# Designing a nanobody against lysozyme

The target is lysozyme: MEFFTDRLRQELTTDEGCRYETYLCSENKLTGGIGHLILGTDEEYDKPIGSSISKERVTEWFEKDIQMTLDDCKKVYEDWDNMHEEVKLICANMMFQLGRPRYSGFKKKIQAVKDKQWLEAANQMQDSRWYNQTKNRADRLITRMKNIATIATLDMINDV

The starting nanobody, numbered sequentially like the target, is: EVQLVESGGGLVQAGGSLRLSCAASGFTVSSNLMTWYRQAPGKEREWVAAILPLGFTIYADSVKGRFTISRDNSKNTVYLQMNSLKPEDTAVYYCNVFQKLGPYTVKKYWGQGTQVTVSS

All structures and binding effects here come from computation rather than measurement.

## CDR2 and its neighbouring loops

Step 1 changes the binder's leucine 54 to phenylalanine and isoleucine 58 to leucine. Leu54 rests against target Leu119 and Asn123, and Ile58 against target Thr150 and Thr153. Does this help or harm binding?

Prediction: It helps, and the variant becomes the current lead. Both positions keep their partners, and Phe54 also reaches target Glu120. Elsewhere, binder Tyr37, Phe56 and Pro103 pick up target Val160, Lys146 and Asp115, respectively. The broader ring may cover the helix better, though either mutation could be responsible.

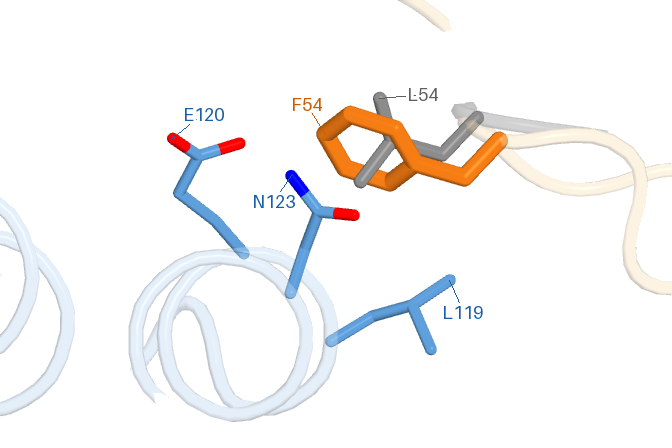
Leucine 54 to phenylalanine, with the old side chain gray, the new one orange, and target Leu119, Glu120 and Asn123 blue. Dashes in these pictures mark polar contacts in a single prediction; a bond that most other predictions lack is treated as absent in the text.

Step 2 changes leucine 33 to glycine and lysine 108 to tryptophan. Binder Leu33 touches target Thr153, while Lys108 grazes target Asp159 and Val160. Does binding get better or worse?

Prediction: Much worse, most likely, so the lead stands. No reliable binding arrangement emerges. Glycine removes a nonpolar contact, and tryptophan puts bulk in place of a positive charge near the target's acidic end; either could hurt.

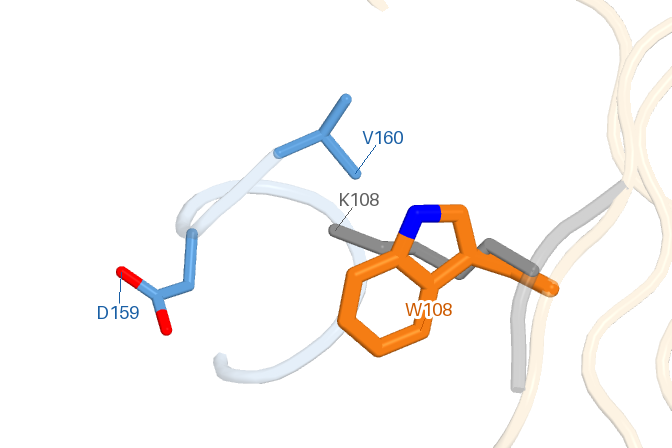
Lysine 108 to tryptophan, overlaid on the earlier pose near target Asp159 and Val160.

Step 3 changes leucine 52 to threonine and phenylalanine 98 to leucine. Binder Leu52 spans target Leu119 and Thr153, and Phe98 covers target Met156, Ile157 and Val160. Should this variant be prioritized?

Prediction: No; expected binding falls sharply. The nanobody cannot be placed with confidence. Both replacements are smaller and may leave nonpolar target surface poorly covered.

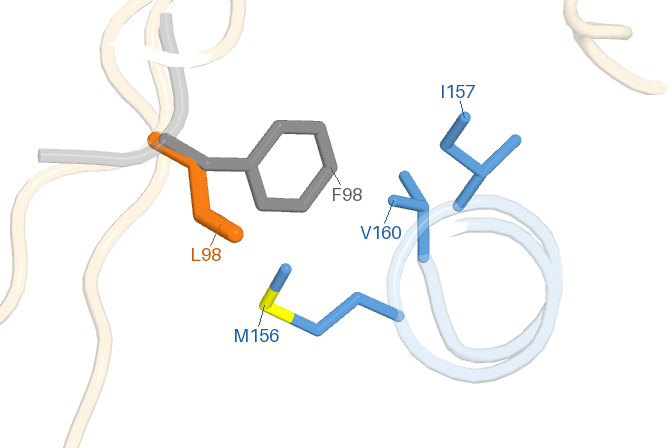
Phenylalanine 98 to leucine, overlaid on the earlier pose beside target Met156, Ile157 and Val160.

Step 4 changes leucine 52 to isoleucine, leucine 58 to arginine and tyrosine 104 to proline. In that order, the old residues meet target Leu119 and Thr153, Thr150 and Thr153, and Lys116. Is the effect helpful or harmful?

Prediction: Very harmful, and the mutations are dropped. With the complex unresolved, the cause is uncertain. Arginine brings charge to an uncharged patch, isoleucine branches closer to the backbone, and proline constrains CDR3.

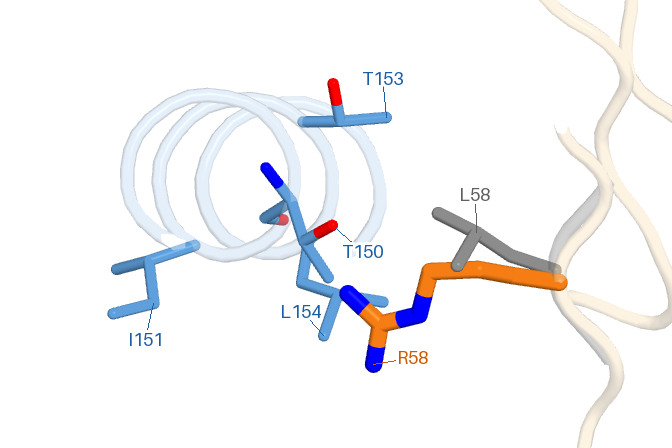
Leucine 58 to arginine, overlaid on the earlier pose near target Thr150, Ile151, Thr153 and Leu154.

Step 5 changes threonine 35 to serine, leucine 58 to histidine and lysine 100 to tyrosine. Binder Thr35 touches target Ile157, and Leu58 target Thr150 and Thr153. Lys100 lies along target Gln117 and hydrogen-bonds to the backbone of target Asp115 and Lys116. Which way does binding move?

Prediction: Steeply down, most likely, leaving the lead unchanged. No dependable pose appears. Serine lacks threonine's methyl group, histidine is more polar than leucine, and tyrosine lacks lysine's flexible, charged reach. Any of these could contribute.

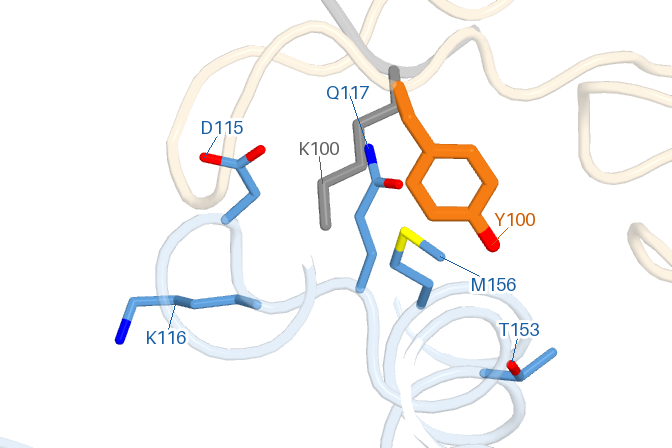
Lysine 100 to tyrosine, overlaid on the earlier pose near target Asp115, Lys116 and Gln117.

Step 6 changes leucine 52 to tyrosine, leucine 58 to isoleucine and tyrosine 104 to serine. The binder's leucines share target Thr153, with Leu52 also on target Leu119 and Leu58 on target Thr150; Tyr104 leans on target Lys116. Is this one worth making?

Prediction: No; modelled binding drops heavily, and the docking is uncertain. The starting design accommodates Ile58, so suspicion falls more on crowding at 52 or lost coverage at 104.

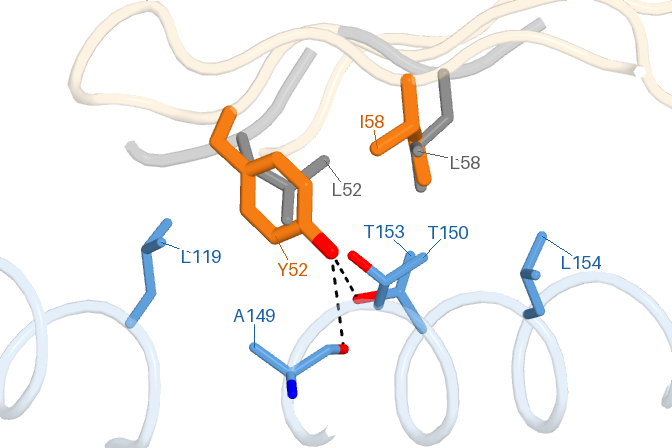
Leucine 52 to tyrosine and leucine 58 to isoleucine, with target Leu119, Thr150, Thr153 and Leu154.

## CDR3 and CDR2 along the target helices

Step 7 changes phenylalanine 98 to histidine, lysine 100 to arginine and tyrosine 104 to leucine. Binder Phe98 covers target Met156, Ile157 and Val160. Lys100 meets target Gln117 and bonds to the backbone of target Asp115 and Lys116, while Tyr104 touches that same lysine. Does the combination help or harm?

Prediction: It helps, and all three mutations enter the current lead. His98 keeps target Met156 and Ile157 but not Val160, Arg100 keeps only target Gln117, and Leu104 stays on target Lys116. In the binder's framework, Tyr37 now presses against target Ile157, Arg45 reaches target Val160, and Trp47 hydrogen-bonds to target Asn158. Binder Phe56 releases target Lys146, and Leu58 releases target Thr150. Better framework seating may outweigh these losses, though no single mutation can be credited.

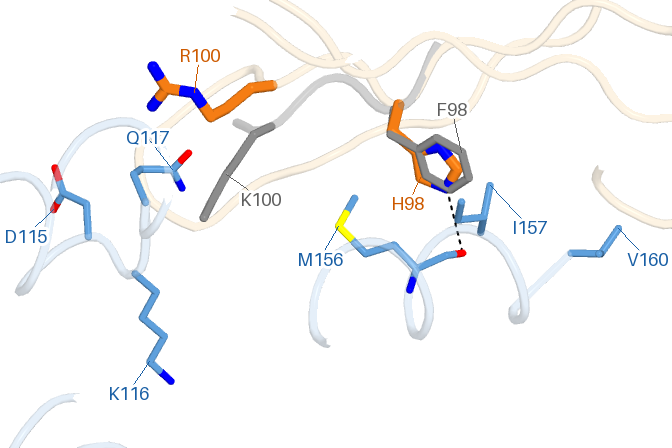
Phenylalanine 98 to histidine and lysine 100 to arginine, with target Asp115, Lys116, Gln117, Met156, Ile157 and Val160.

Step 8 changes phenylalanine 56 to histidine and leucine 58 to threonine. Binder Phe56 sits against target Leu119, and Leu58 now against target Thr153 and Leu154. Is binding stronger or weaker?

Prediction: Far weaker, most likely, so the lead stays. The variant has no trustworthy placement. Both mutations put smaller, more polar groups against target leucines, plausibly weakening hydrophobic contact.

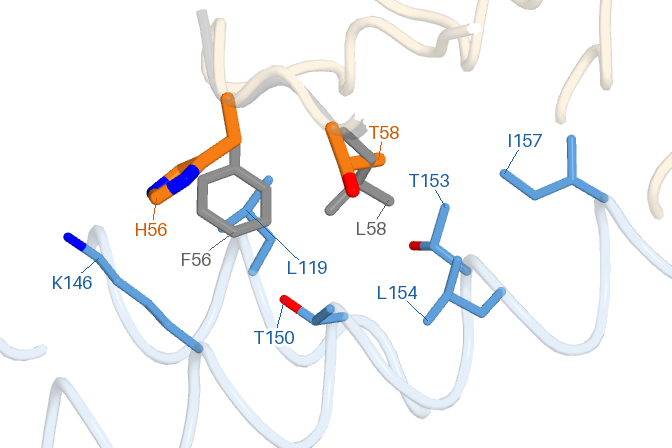
Leucine 58 to threonine and phenylalanine 56 to histidine, overlaid on the earlier pose near target Leu119, Thr153 and Leu154.

Step 9 changes phenylalanine 54 to proline, proline 103 to glycine and leucine 104 to methionine. Binder Phe54 covers target Leu119, Glu120 and Asn123, while Pro103 touches target Asp115 and Leu104 target Lys116. Does this deserve priority?

Prediction: No; expected binding falls. Pro54 reaches only target Leu119, and Gly103 makes no lasting contact. Met104 retains target Lys116 and binder Leu33 gains target Met156, but these apparently cannot offset the lost coverage.

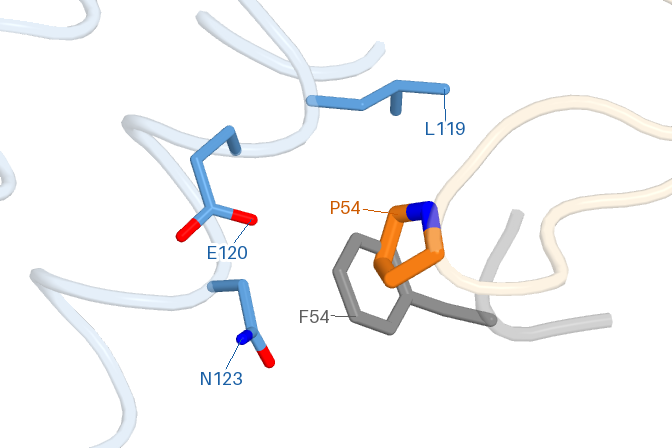
Phenylalanine 54 to proline, beside target Leu119, Glu120 and Asn123.

Step 10 changes alanine 50 to leucine, leucine 52 to valine and leucine 104 to glutamate. Binder Ala50 just brushes target Ile157, Leu52 spans target Leu119 and Thr153, and Leu104 meets target Lys116. Do these mutations help or harm?

Prediction: They harm binding greatly and are discarded. Leu50 engages target Thr153 and Ile157, and Glu104 forms a salt bridge with target Lys116. However, binder Val52 and Leu58 both lose target Thr153, and Arg45 loses target Val160. Added bulk at 50 may displace its neighbours, and an exposed salt bridge often repays little.

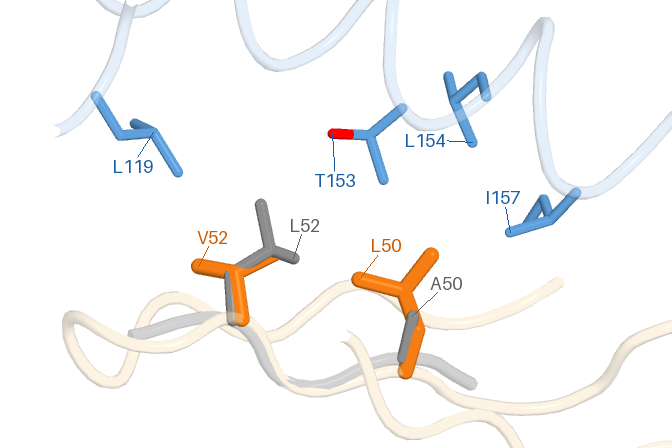
Leucine 52 to valine and alanine 50 to leucine, with target Leu119, Thr153, Leu154 and Ile157.

Step 11 changes phenylalanine 54 to lysine and leucine 104 to arginine. Binder Phe54 lies over target Leu119, Glu120 and Asn123, and Leu104 against target Lys116. Does binding improve or decline?

Prediction: It most likely declines severely, so the lead holds. Lys54 trades the ring's coverage for a salt bridge with target Glu120, while Arg104 sits near the like-charged target Lys116. Binder Arg100 and Pro103 lose target Gln117 and Asp115, although Lys108 gains a hydrogen bond to the backbone of target Val160. Repulsion and lost packing are both plausible causes.

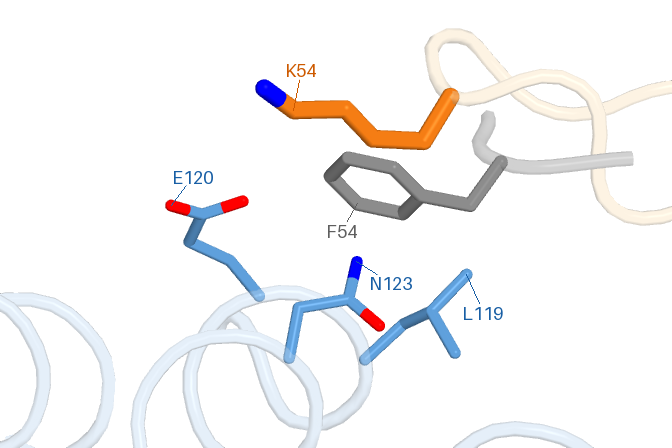
Phenylalanine 54 to lysine, beside target Leu119, Glu120 and Asn123.

## The three loops around Leu119 and Ile157 of the target

Step 12 changes threonine 35 to serine, alanine 50 to phenylalanine and leucine 104 to valine. Binder Thr35 contacts target Ile157, which Ala50 only skims, and Leu104 contacts target Lys116. Should this go on the shortlist?

Prediction: No; computed binding is much poorer, without a credible bound arrangement. As in step 10, a large residue at 50 may lack room, though the shorter side chains at 35 and 104 could also matter.

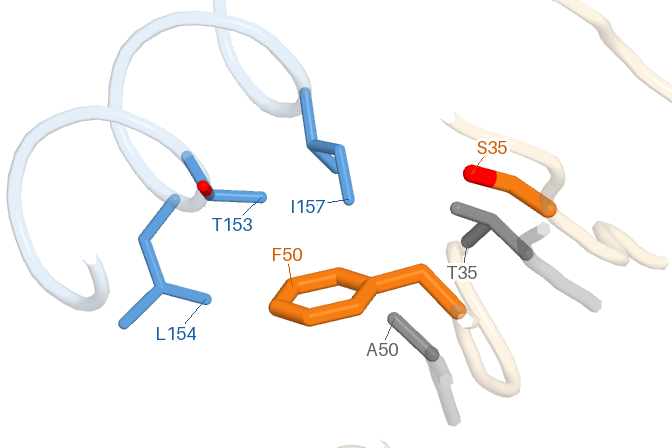
Alanine 50 to phenylalanine and threonine 35 to serine, with target Thr153, Leu154 and Ile157.

Step 13 changes leucine 52 to serine, phenylalanine 54 to leucine and arginine 100 to histidine. Binder Leu52 touches target Leu119 and Thr153, Phe54 target Leu119, Glu120 and Asn123, and Arg100 target Gln117. Is that a help or a hindrance?

Prediction: A major hindrance, and the lead is kept. The pose becomes unreliable. The starting design tolerates Leu54, so small, polar Ser52 and the shorter His100 seem likelier causes.

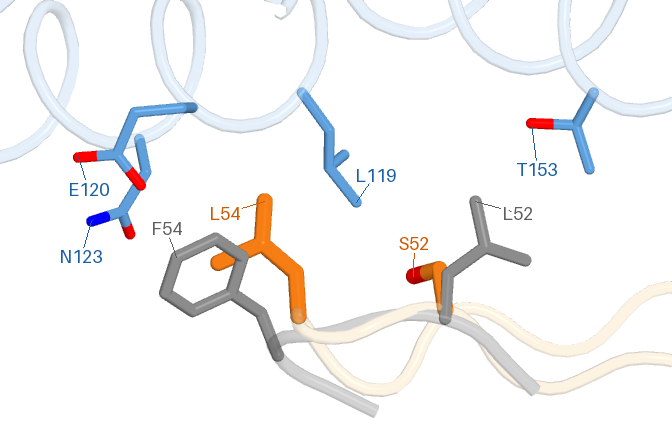
Phenylalanine 54 to leucine and leucine 52 to serine, overlaid on the earlier pose near target Leu119, Glu120, Asn123 and Thr153.

Step 14 changes leucine 33 to tyrosine and phenylalanine 56 to threonine. Binder Leu33 meets target Thr153, and Phe56 target Leu119. Is binding better or worse?

Prediction: Far worse, most likely, so neither mutation is kept. Tyr33 holds target Thr153 and adds Met156, but Thr56 scarcely reaches target Leu119, and binder Arg100 loses target Gln117. Together with step 8, this suggests that 56 needs a large nonpolar side chain.

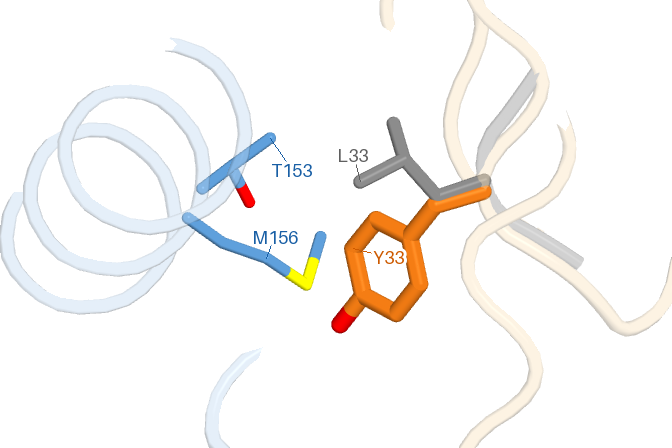
Leucine 33 to tyrosine, beside target Thr153 and Met156.

Step 15 changes phenylalanine 54 to tyrosine, glutamine 99 to arginine and leucine 101 to isoleucine. Binder Phe54 covers target Leu119, Glu120 and Asn123; Gln99 and Leu101 have no persistent target partner. Should this variant be prioritized?

Prediction: Yes; expected binding rises, making it the current lead. Tyr54 stays against target Leu119 and Asn123 and hydrogen-bonds to target Glu120 and Asn123. Binder Lys108 gains a hydrogen bond to the backbone of target Val160, while Pro103 loses target Asp115. The added hydroxyl is an appealing explanation, but Arg99 and Ile101, still without steady contacts, could act through loop shape.

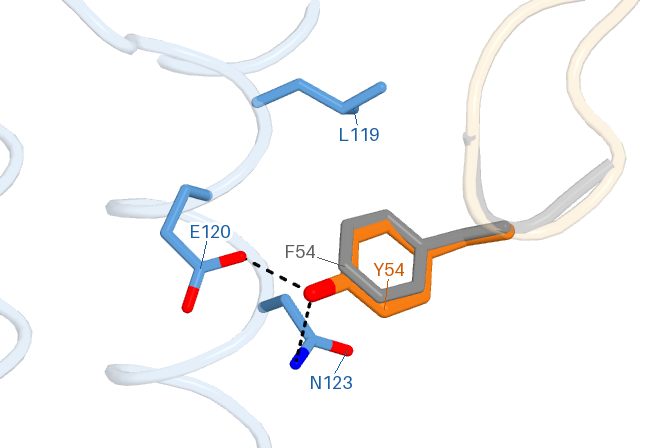
Phenylalanine 54 to tyrosine, beside target Leu119, Glu120 and Asn123.

## The whole interface

The best design combines steps 1, 7 and 15. It has a confidently modelled interface and is predicted to bind far better than the start.

Its sequence is: EVQLVESGGGLVQAGGSLRLSCAASGFTVSSNLMTWYRQAPGKEREWVAAILPYGFTLYADSVKGRFTISRDNSKNTVYLQMNSLKPEDTAVYYCNVHRRIGPLTVKKYWGQGTQVTVSS

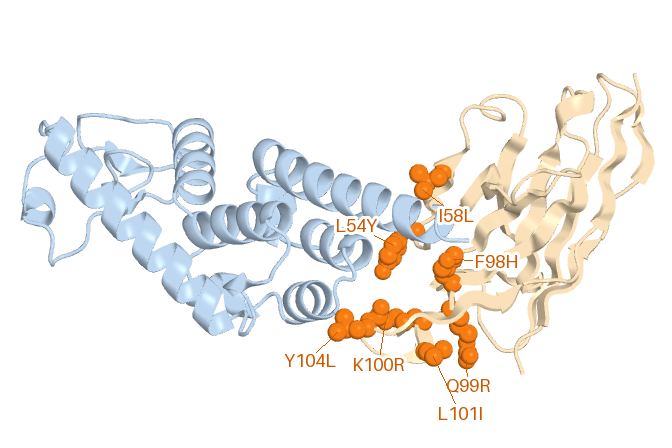
The final complex, with the target pale blue, the binder pale orange and side chains that differ from the start as orange spheres.

Because mutations come in groups, preferences at single positions remain inferences. Around target Leu119, Thr153 and Leu154, the predictions favor nonpolar coverage from binder Leu33, Leu52, Phe56 and Leu58. Every variant replacing Leu52 fares much worse. At binder position 54, they favor an aromatic ring, with tyrosine also offering hydrogen bonds to target Glu120 and Asn123.

Target Ile157 is surrounded by binder Leu33, Thr35, Tyr37, Trp47 and His98, with a ring apparently preferred at 98. Binder Tyr37 and Trp47 add hydrogen bonds, Arg45 and Trp110 flank target Val160, and Lys108 bonds to the backbone of the target's tail. Near target Lys116 and Gln117, the predictions favor a long, positive side chain at binder position 100 and a sizeable uncharged one, such as leucine, at 104.

They weigh against bulk at binder position 50, polar replacements at 56 and 58, charge at 54 and 104, and giving up snug nonpolar contact to gain a salt bridge.